# Designing a Nanobody Against a PepSY Domain-Containing Protein

Target, a PepSY domain-containing protein (possibly one domain of it): MSFTHAANETSSIRTPAGQSLSLGDSYADMQSRMHLSPSSMITHELQEGKNRYLAMDYTYEVENMLYTITIVNDRVKKIEWLNTDQDMQTKITKQ
Starting nanobody, 113 residues, numbered sequentially along the chain: QVQLVESGGGLVQPGRSLRLSCAASGYTVSTYFNAWYRQAPGKQRELVASIFSYGSTKYADSVKGRFTISRDNGKNTVYLQMNSLKPEDTAVYYCNVFAGGYWGQGTQVTVSS

Predicted complex (target, then binder):
Amino acid sequence: MSFTHAANETSSIRTPAGQSLSLGDSYADMQSRMHLSPSSMITHELQEGKNRYLAMDYTYEVENMLYTITIVNDRVKKIEWLNTDQDMQTKITKQ
Amino acid sequence: QVQLVESGGGLVQPGRSLRLSCAASGYTVSTYFNAWYRQAPGKQRELVASIFSYGSTKYADSVKGRFTISRDNGKNTVYLQMNSLKPEDTAVYYCNVFAGGYWGQGTQVTVSS
């Protein structure tokens, strides 16, 4: 079964503290720029081609916003966000 | 490894109720964001109800007052209570954990006379 993503993926965000966090930033950058503790953390394997990496997903719940920052080898590998205040979202599917 | 299994769907008449369950393993439901989505034929998957790690809940306008999301930490299960069902609620319902993109297999809900 193929799933569409539940969250938006981006290369950078303006954090709740008003700073910029981008792919490639360090774990320490994430901590200082998010300026709050994550609500949860999950570890998992991330596979790219034949390579497998240990990934740490840090989730931040800020009012109606969710942010998940995935750290691999001390660097931000993926940034995802979701605005939970949006009523039923409709995406136009590509052909 | 996170696994999510939905159940409780079925065929019901308009105005009736169903309770969906999402049995989770590989994480503790009370410490994470959990959500129910639905996908009707020919439409995109849409967020229906969510429950935050700290217990706050949110609902799509189309289901407010009719649907209630909840969780039972002892059973590690998330629920969707669906009351006053309408034909427009017909869809495959999925539970999801935001972090890591984990989805269940879905459970079909059909509301028809």
């Amino acid at each position: 079964m193929s799933f569409t993503h539940a969250a938006n993926e981006t290369s950078s965000i303006r954090t709740p503290a008003g700073q910029s966090l981008s792919l490639g930033d360090s774990y320490a950058d994430m901590q200082s720029r998010m300026h709050l503790s994550p609500s949860s953390m999950i570890t998992h394997e991330l596979q790219e081609g034949k390579n497998r990496y240990l990934a740490m997903d840090y989730t931040y719940e800020v009012e109606n916003m969710l942010y998940t920052i995935t750290i691999v080898n001390d660097r931000v590998k993926k940034i995802e966000w979701l605005n939970t205040d949006q009523d039923m979202q409709t995406k136009i599917t590509k052909q | 490894q996170v696994q999510l299994v939905e159940s409780g769907g079925g065929l019901v008449q308009p105005g009736r109720s169903l309770r969906l369950s999402c049995a989770a393993s590989g994480y503790t439901v009370s410490t994470y964001f959990n959500a129910w989505y639905r996908q009707a034929p020919g439409k995109q998957r849409e967020l229906v109800a969510s429950i935050f790690s700290y217990g706050s809940t949110k609902y799509a306008d189309s289901v407010k007052g009719r649907f209630t999301i909840s969780r039972d930490n002892g059973k590690n299960t998330v629920y969707l209570q669906m009351n006053s069902l309408k034909p427009e609620d017909t869809a495959v319902y999925y539970c999801n954990v935001f972090a890591g993109g984990y989805w269940g297999q879905g459970t079909q809900v059909t509301v028809s006379s």

Every structure and every binding outcome below was computed, not measured.

Trial 1. The mutations were F98Y and A99R, both in CDR3 of the starting design, the first baseline. The variant was predicted to bind worse. F98 had sat among the target's A7, T59, L66, Y67, T68, E80, W81 and L82, while A99 made only slight contact with I42, D57, T59 and T68. The model found no reliable placement for the variant. Arginine is much bulkier than alanine and may not have fitted. The baseline stayed.

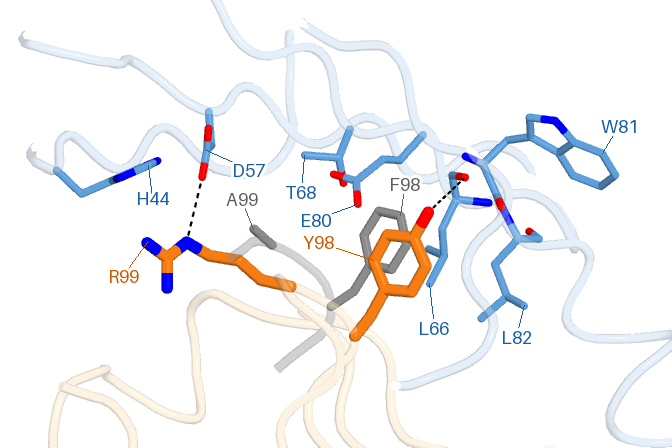
Close-up of F98Y and A99R, with old side chains gray, new ones orange and target residues, including D57, L66, E80 and W81, blue. These views use one predicted model apiece and draw its polar contacts as dashes; the text counts only contacts that most of the models share.

Trial 2. F33L in CDR1 was combined with S53Y in CDR2. Predicted binding was reduced. In the baseline, F33 rested against the target's L66 and T84, and S53 hydrogen-bonded to E61 through both its backbone and its side chain. The variant's position on the target could not be modelled with confidence. Tyrosine is far larger than serine and may have crowded the spot near E61, but the trial cannot separate the two mutations. The baseline stayed.

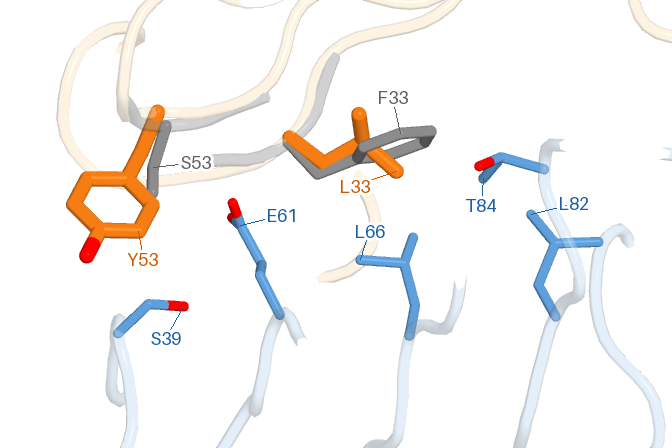
Close-up of F33L and S53Y, the variant laid onto the earlier design's pose, with target residues E61, L66 and T84.

Trial 3. Y32G in CDR1 and F98A in CDR3 each replaced a large aromatic residue with a tiny one. The pair outperformed the baseline in silico. Y32 had touched the target's S40, M41 and I42 and hydrogen-bonded to the backbone of M41; G32 made only faint contact with S39 and E61. A98 kept light contact with T59, L66 and T68. The binder also shifted on the target: Y27 now met I42, and A99 met L66 and gained a backbone hydrogen bond to T68. Smaller side chains possibly allowed this closer fit. Both mutations were carried forward in the new baseline.

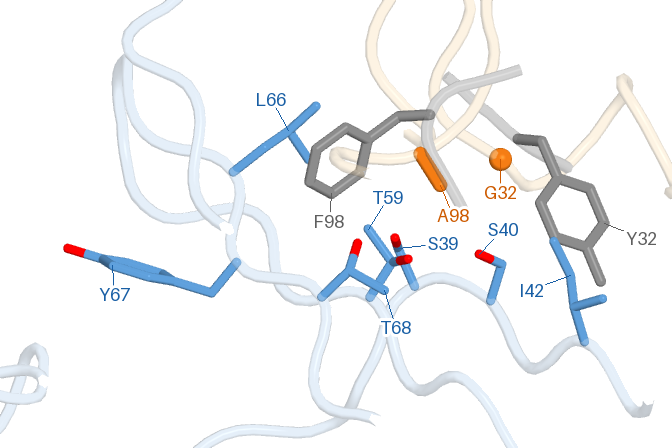
Close-up of Y32G and F98A, with target residues S40, I42, L66 and T68.

Trial 4. T31S in CDR1 was paired with S50A in CDR2. Predicted binding was essentially unchanged. Residue 31 brushed the target's S39 both before and after, and S50 gave up only a light touch on T84. Both mutations are small changes at sites with little contact, which probably explains the flat result. Neither was kept, and the baseline stayed.

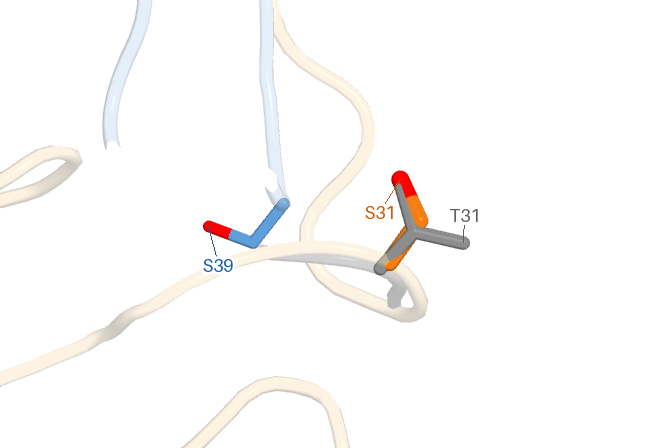
Close-up of T31S, with target residue S39.

Trial 5. S50A returned, this time with N96I in CDR3. The predicted gain was large. The direct changes were modest: A50 lay lightly against the target's M88, and I96, replacing an asparagine with no steady contact, lightly touched L82. More changed nearby. Y37 gained contact and a hydrogen bond with D87, and L47 formed a backbone-to-backbone hydrogen bond with the same residue, while F52 lost T84 and W103 lost A6. The new links to D87 may account for the gain, though neither mutation can be credited alone. Both entered the new baseline.

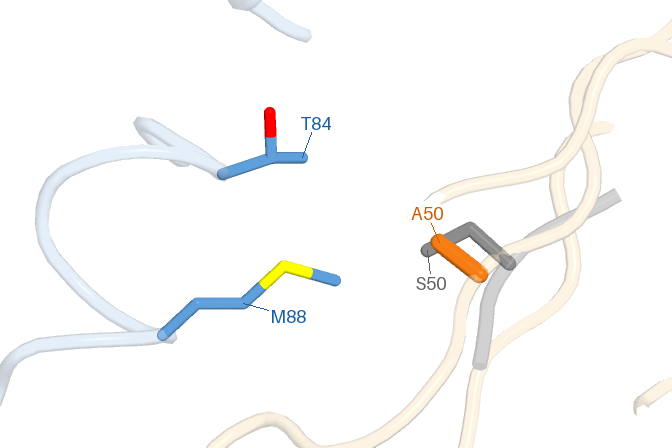
Close-up of S50A, with target residues T84 and M88.

Trial 6. F33L was tried again, now with S53G. The variant was predicted to bind far worse. F33 still sat against the target's L66 and T84, and S53 still made its two kinds of hydrogen bond to E61. With both replaced, no dependable pose emerged. Glycine has no side chain with which to bond to E61, a likely contributor, but leucine's share is unknown. The baseline stayed.

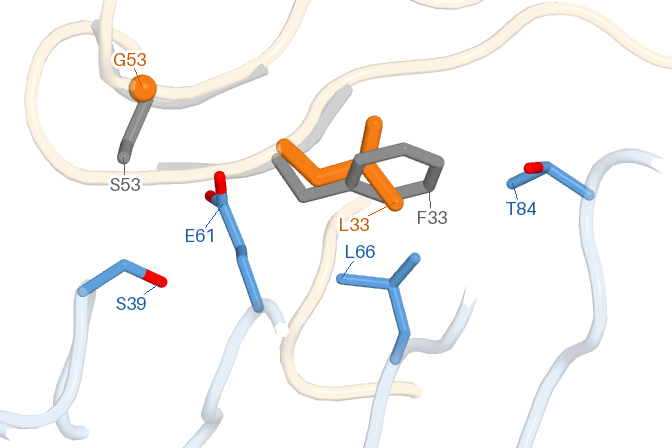
Close-up of F33L and S53G, the variant laid onto the earlier design's pose, with target residues E61, L66 and T84.

Trial 7. K58G in CDR2 was joined by A99G in CDR3. Predicted affinity fell steeply. K58 had formed a salt bridge with the target's D85, a hydrogen bond to T84 and contact with M88. A99 had nestled among L66, Y67, T68, E80 and W81, with a backbone hydrogen bond to T68. The model could no longer place the binder confidently. Glycine cannot supply the positive charge that paired with D85, which is one plausible reason. The baseline stayed.

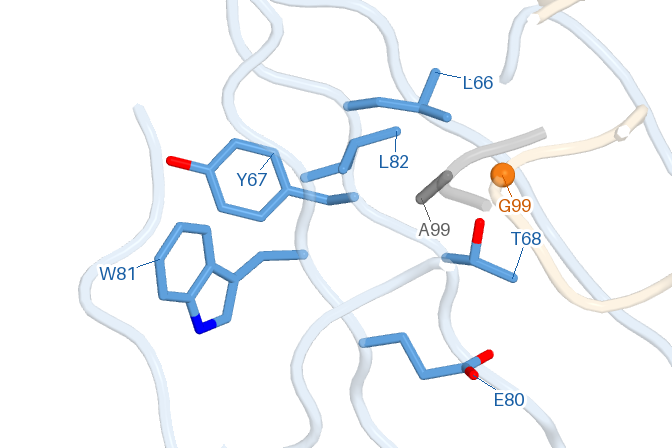
Close-up of A99G, with target residues L66, Y67, T68, E80 and W81.

Trial 8. Two CDR2 mutations, S53T and K58Y, were made together. The result was a large predicted loss. S53 had been bonded to the target's E61, and K58 to D85 and T84. Threonine keeps a hydroxyl group, but tyrosine has no positive charge to offer D85, and that may have mattered most. The variant's pose was too uncertain to show what replaced the old contacts. The baseline stayed.

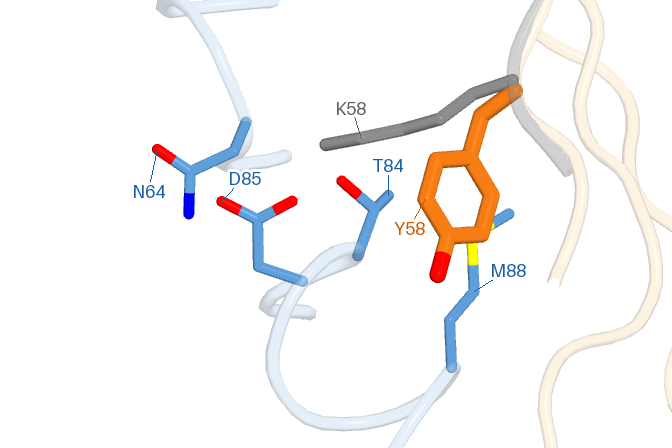
Close-up of K58Y, the variant laid onto the earlier design's pose, with target residues T84, D85 and M88.

Trial 9. F33Y in CDR1 was combined with G100E in CDR3. In silico, the variant underperformed the baseline by a wide margin. F33 had touched the target's L66 and T84, and G100 had lain lightly near H5, A7 and L82. No trustworthy pose was obtained. Glutamate brings both bulk and charge to a place where glycine had neither, which may have been poorly tolerated; the hydroxyl added at position 33 could also have hurt. The baseline stayed.

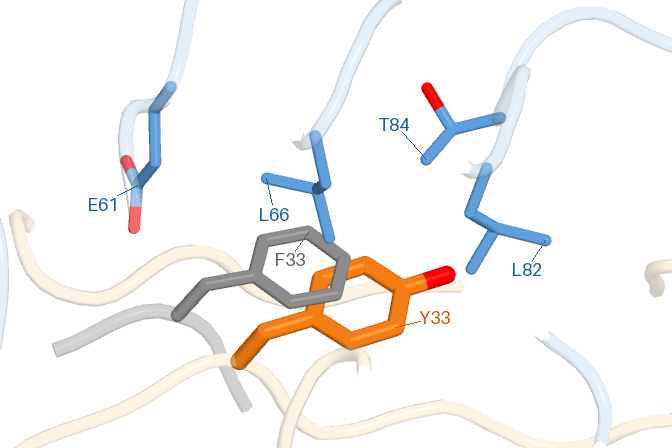
Close-up of F33Y, with target residues E61, L66, L82 and T84.

Trial 10. T31Y in CDR1 accompanied K58M in CDR2. Predicted binding was greatly reduced. T31 had only grazed the target's S39 and S40, whereas K58 had held D85 by a salt bridge, bonded to T84 and touched M88. Methionine is long, like lysine, but uncharged, so the lost attraction to D85 is a reasonable suspect. The larger residue at position 31 cannot be excluded, since the modelled pose was unreliable. The baseline stayed.

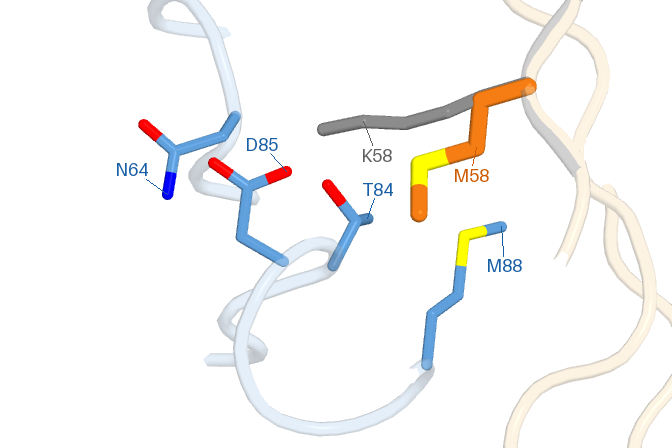
Close-up of K58M, the variant laid onto the earlier design's pose, with target residues T84, D85 and M88.

Trial 11. F33W in CDR1 and F52L in CDR2 altered two neighboring aromatic contacts. The variant was predicted to bind far worse. F33 had been against the target's L66 and T84, and F52 against E61. Tryptophan keeps the aromatic character but is larger than phenylalanine, so it may not have fitted. The pose was left unresolved, and F52L may share the blame. The baseline stayed.

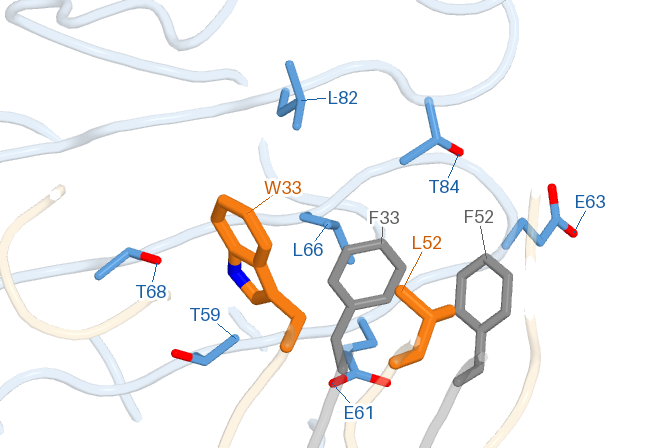
Close-up of F33W and F52L, with target residues E61, L66 and T84.

Trial 12. Y27P and G32A both fell in CDR1. Predicted affinity dropped sharply. This time the contacts could be compared: P27 still touched the target's I42, and A32 still lightly met S40, though no longer S39 or E61. Elsewhere, V2 lost I42, A60 lost M88 and A99 lost Y67. These scattered losses fit a weaker interface but do not clearly explain so large a drop. The baseline stayed.

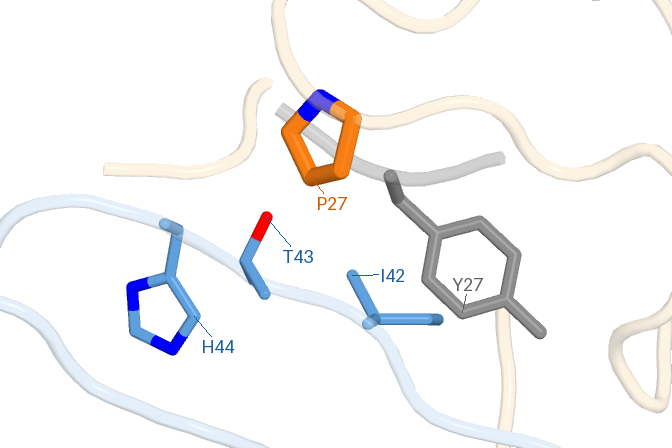
Close-up of Y27P, the old binder laid onto the new pose, with target residues I42, T43 and H44.

Trial 13. Y54K in CDR2 was paired with V97T in CDR3. The variant was predicted to bind better. Position 54 had no steady contact with the target before or after, and position 97 gave up a faint touch on I42. The contacts therefore do not explain the improvement, nor show which mutation produced it. Both were carried into the new baseline.

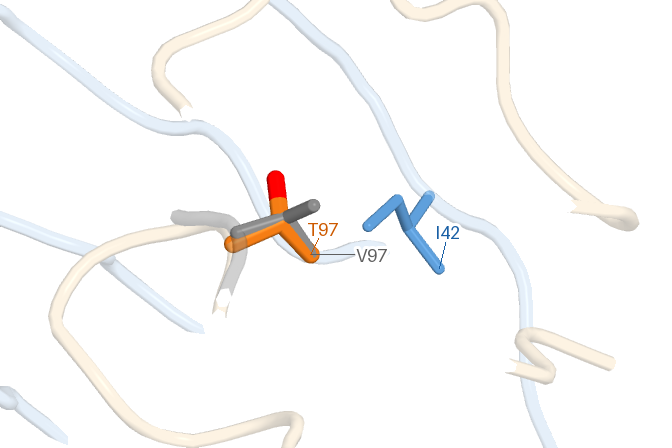
Close-up of V97T, with target residue I42.

Trial 14. G101D and Y102F changed adjacent CDR3 residues. A large predicted loss followed. G101 had lightly touched the target's A7 and E80; D101 formed a salt bridge with K78 but lay close to the like-charged D57 and E80. Y102 had touched I42 and hydrogen-bonded to D57; F102 kept I42 and added H44, but lost that bond. Repulsion between the acidic groups may have outweighed the new salt bridge. The baseline stayed.

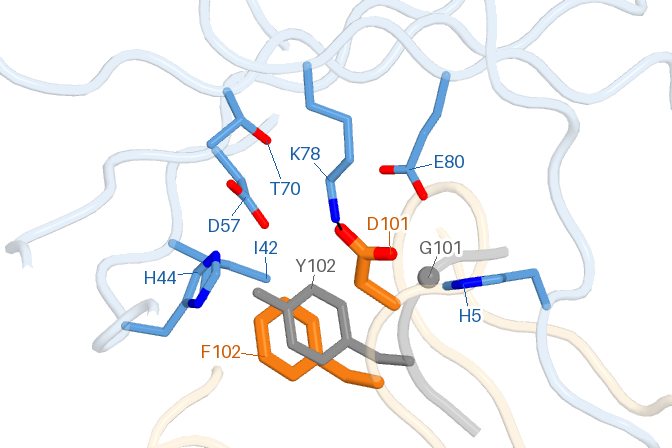
Close-up of G101D and Y102F, with target residues I42, D57, K78 and E80.

Trial 15. T31H in CDR1 was made with F52K in CDR2. Predicted binding was much reduced. H31 kept the slight contact with the target's S39 and S40. At position 52, phenylalanine's contact with E61 gave way to a hydrogen bond from lysine to the backbone of E63, and Y94 lost H5. Swapping a nonpolar aromatic ring for a flexible charged chain may have been a poor exchange. The baseline stayed.

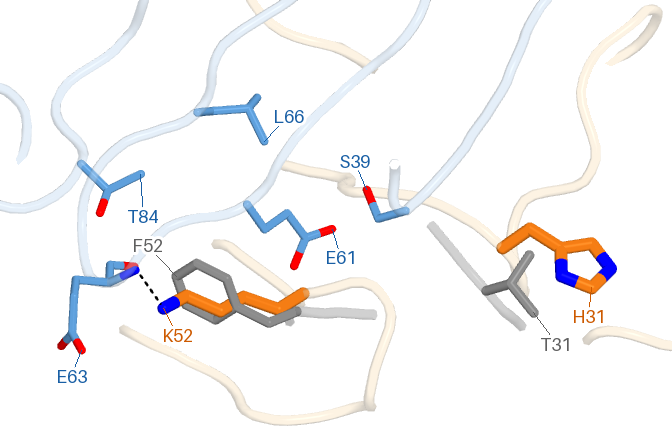
Close-up of T31H and F52K, with target residues S39, E61 and E63.

Trial 16. T31N was tested with Y102F. The variant was predicted to bind far worse. The binder moved to a different placement, where N31 lightly touched the target's Q31 and F102 lay against the target's Y53. The contact with I42 and the hydrogen bond to D57 were gone, as were R45's bond to the backbone of A6, Y94's contact with H5 and A99's with Y67. Phenylalanine lacks the hydroxyl that tyrosine has, which may have loosened the hold on D57. The baseline stayed.

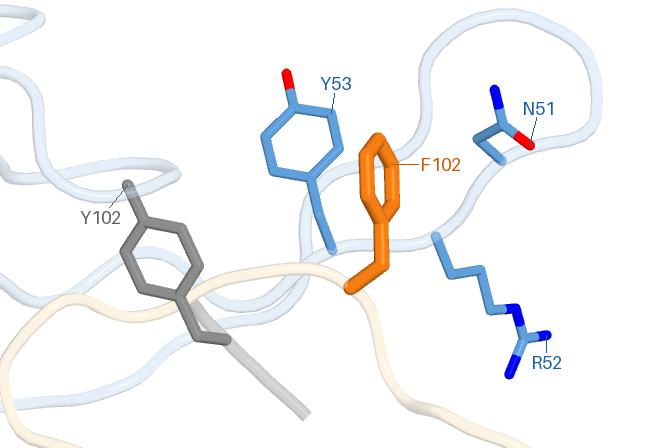
Close-up of Y102F, the old binder laid onto the new pose, with target residues N51, R52 and Y53.

Trial 17. F33M in CDR1 and F52N in CDR2 removed two aromatic rings. Predicted affinity fell by a large amount. F33 had touched the target's L66 and T84, and F52 its E61. Neither methionine nor asparagine is aromatic, which may be why the modelled complex lost its definition. The two effects cannot be separated. The baseline stayed.

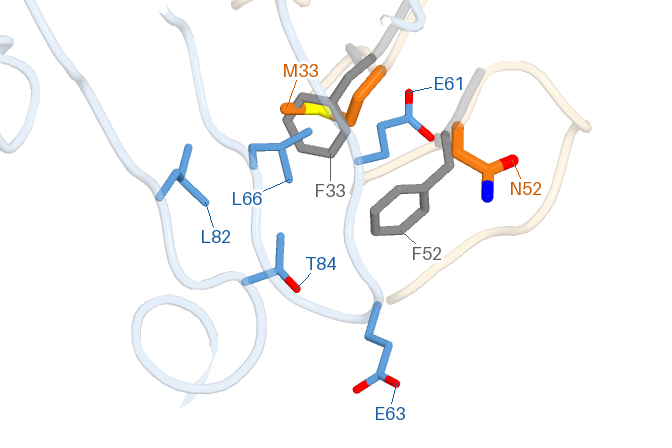
Close-up of F33M and F52N, the variant laid onto the earlier design's pose, with target residues E61, L66 and T84.

The overall best design was therefore the one adopted in trial 13. It carries Y32G, S50A, Y54K, N96I, V97T and F98A, and is predicted to bind far better than the start.

Final nanobody: QVQLVESGGGLVQPGRSLRLSCAASGYTVSTGFNAWYRQAPGKQRELVAAIFSKGSTKYADSVKGRFTISRDNGKNTVYLQMNSLKPEDTAVYYCITAAGGYWGQGTQVTVSS

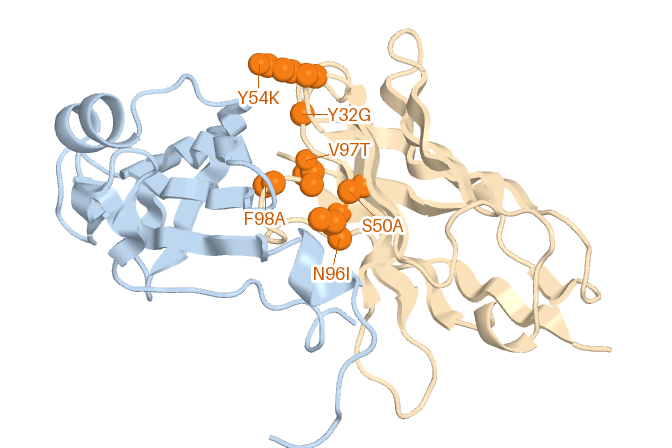
The whole final complex, target pale blue and binder pale orange, with side chains that differ from the start as orange spheres.

What this target wants from a binder

The predictions favor phenylalanine at position 33, against the target's L66 and T84: leucine, tyrosine, tryptophan and methionine all appeared in losing variants. Phenylalanine also looks best at 52, beside E61, where leucine, lysine and asparagine fared badly. Serine suits 53, where it bonds to E61, and lysine suits 58, where its positive charge meets D85. Every test at these four positions came with a second mutation, so the pattern is suggestive rather than proven.

In CDR3, the predictions favor a small residue at 99, since alanine fits among L66, Y67, T68, E80 and W81 while arginine and glycine both appeared in losing pairs. Alanine at 98 was accepted alongside Y32G. Tyrosine at 102 seems worth keeping for its contact with I42 and its bond to D57. Adding acidic residues at 100 or 101 is best avoided, particularly near D57 and E80.

The framework contributes too: Y37 and L47 engage D87, and R45 bonds to the backbone of T4 and A6. Position 31 tolerated serine, but its other replacements were never tested alone. The gains that came with Y54K and V97T remain unexplained by contacts, a reminder that a helpful mutation need not touch the target.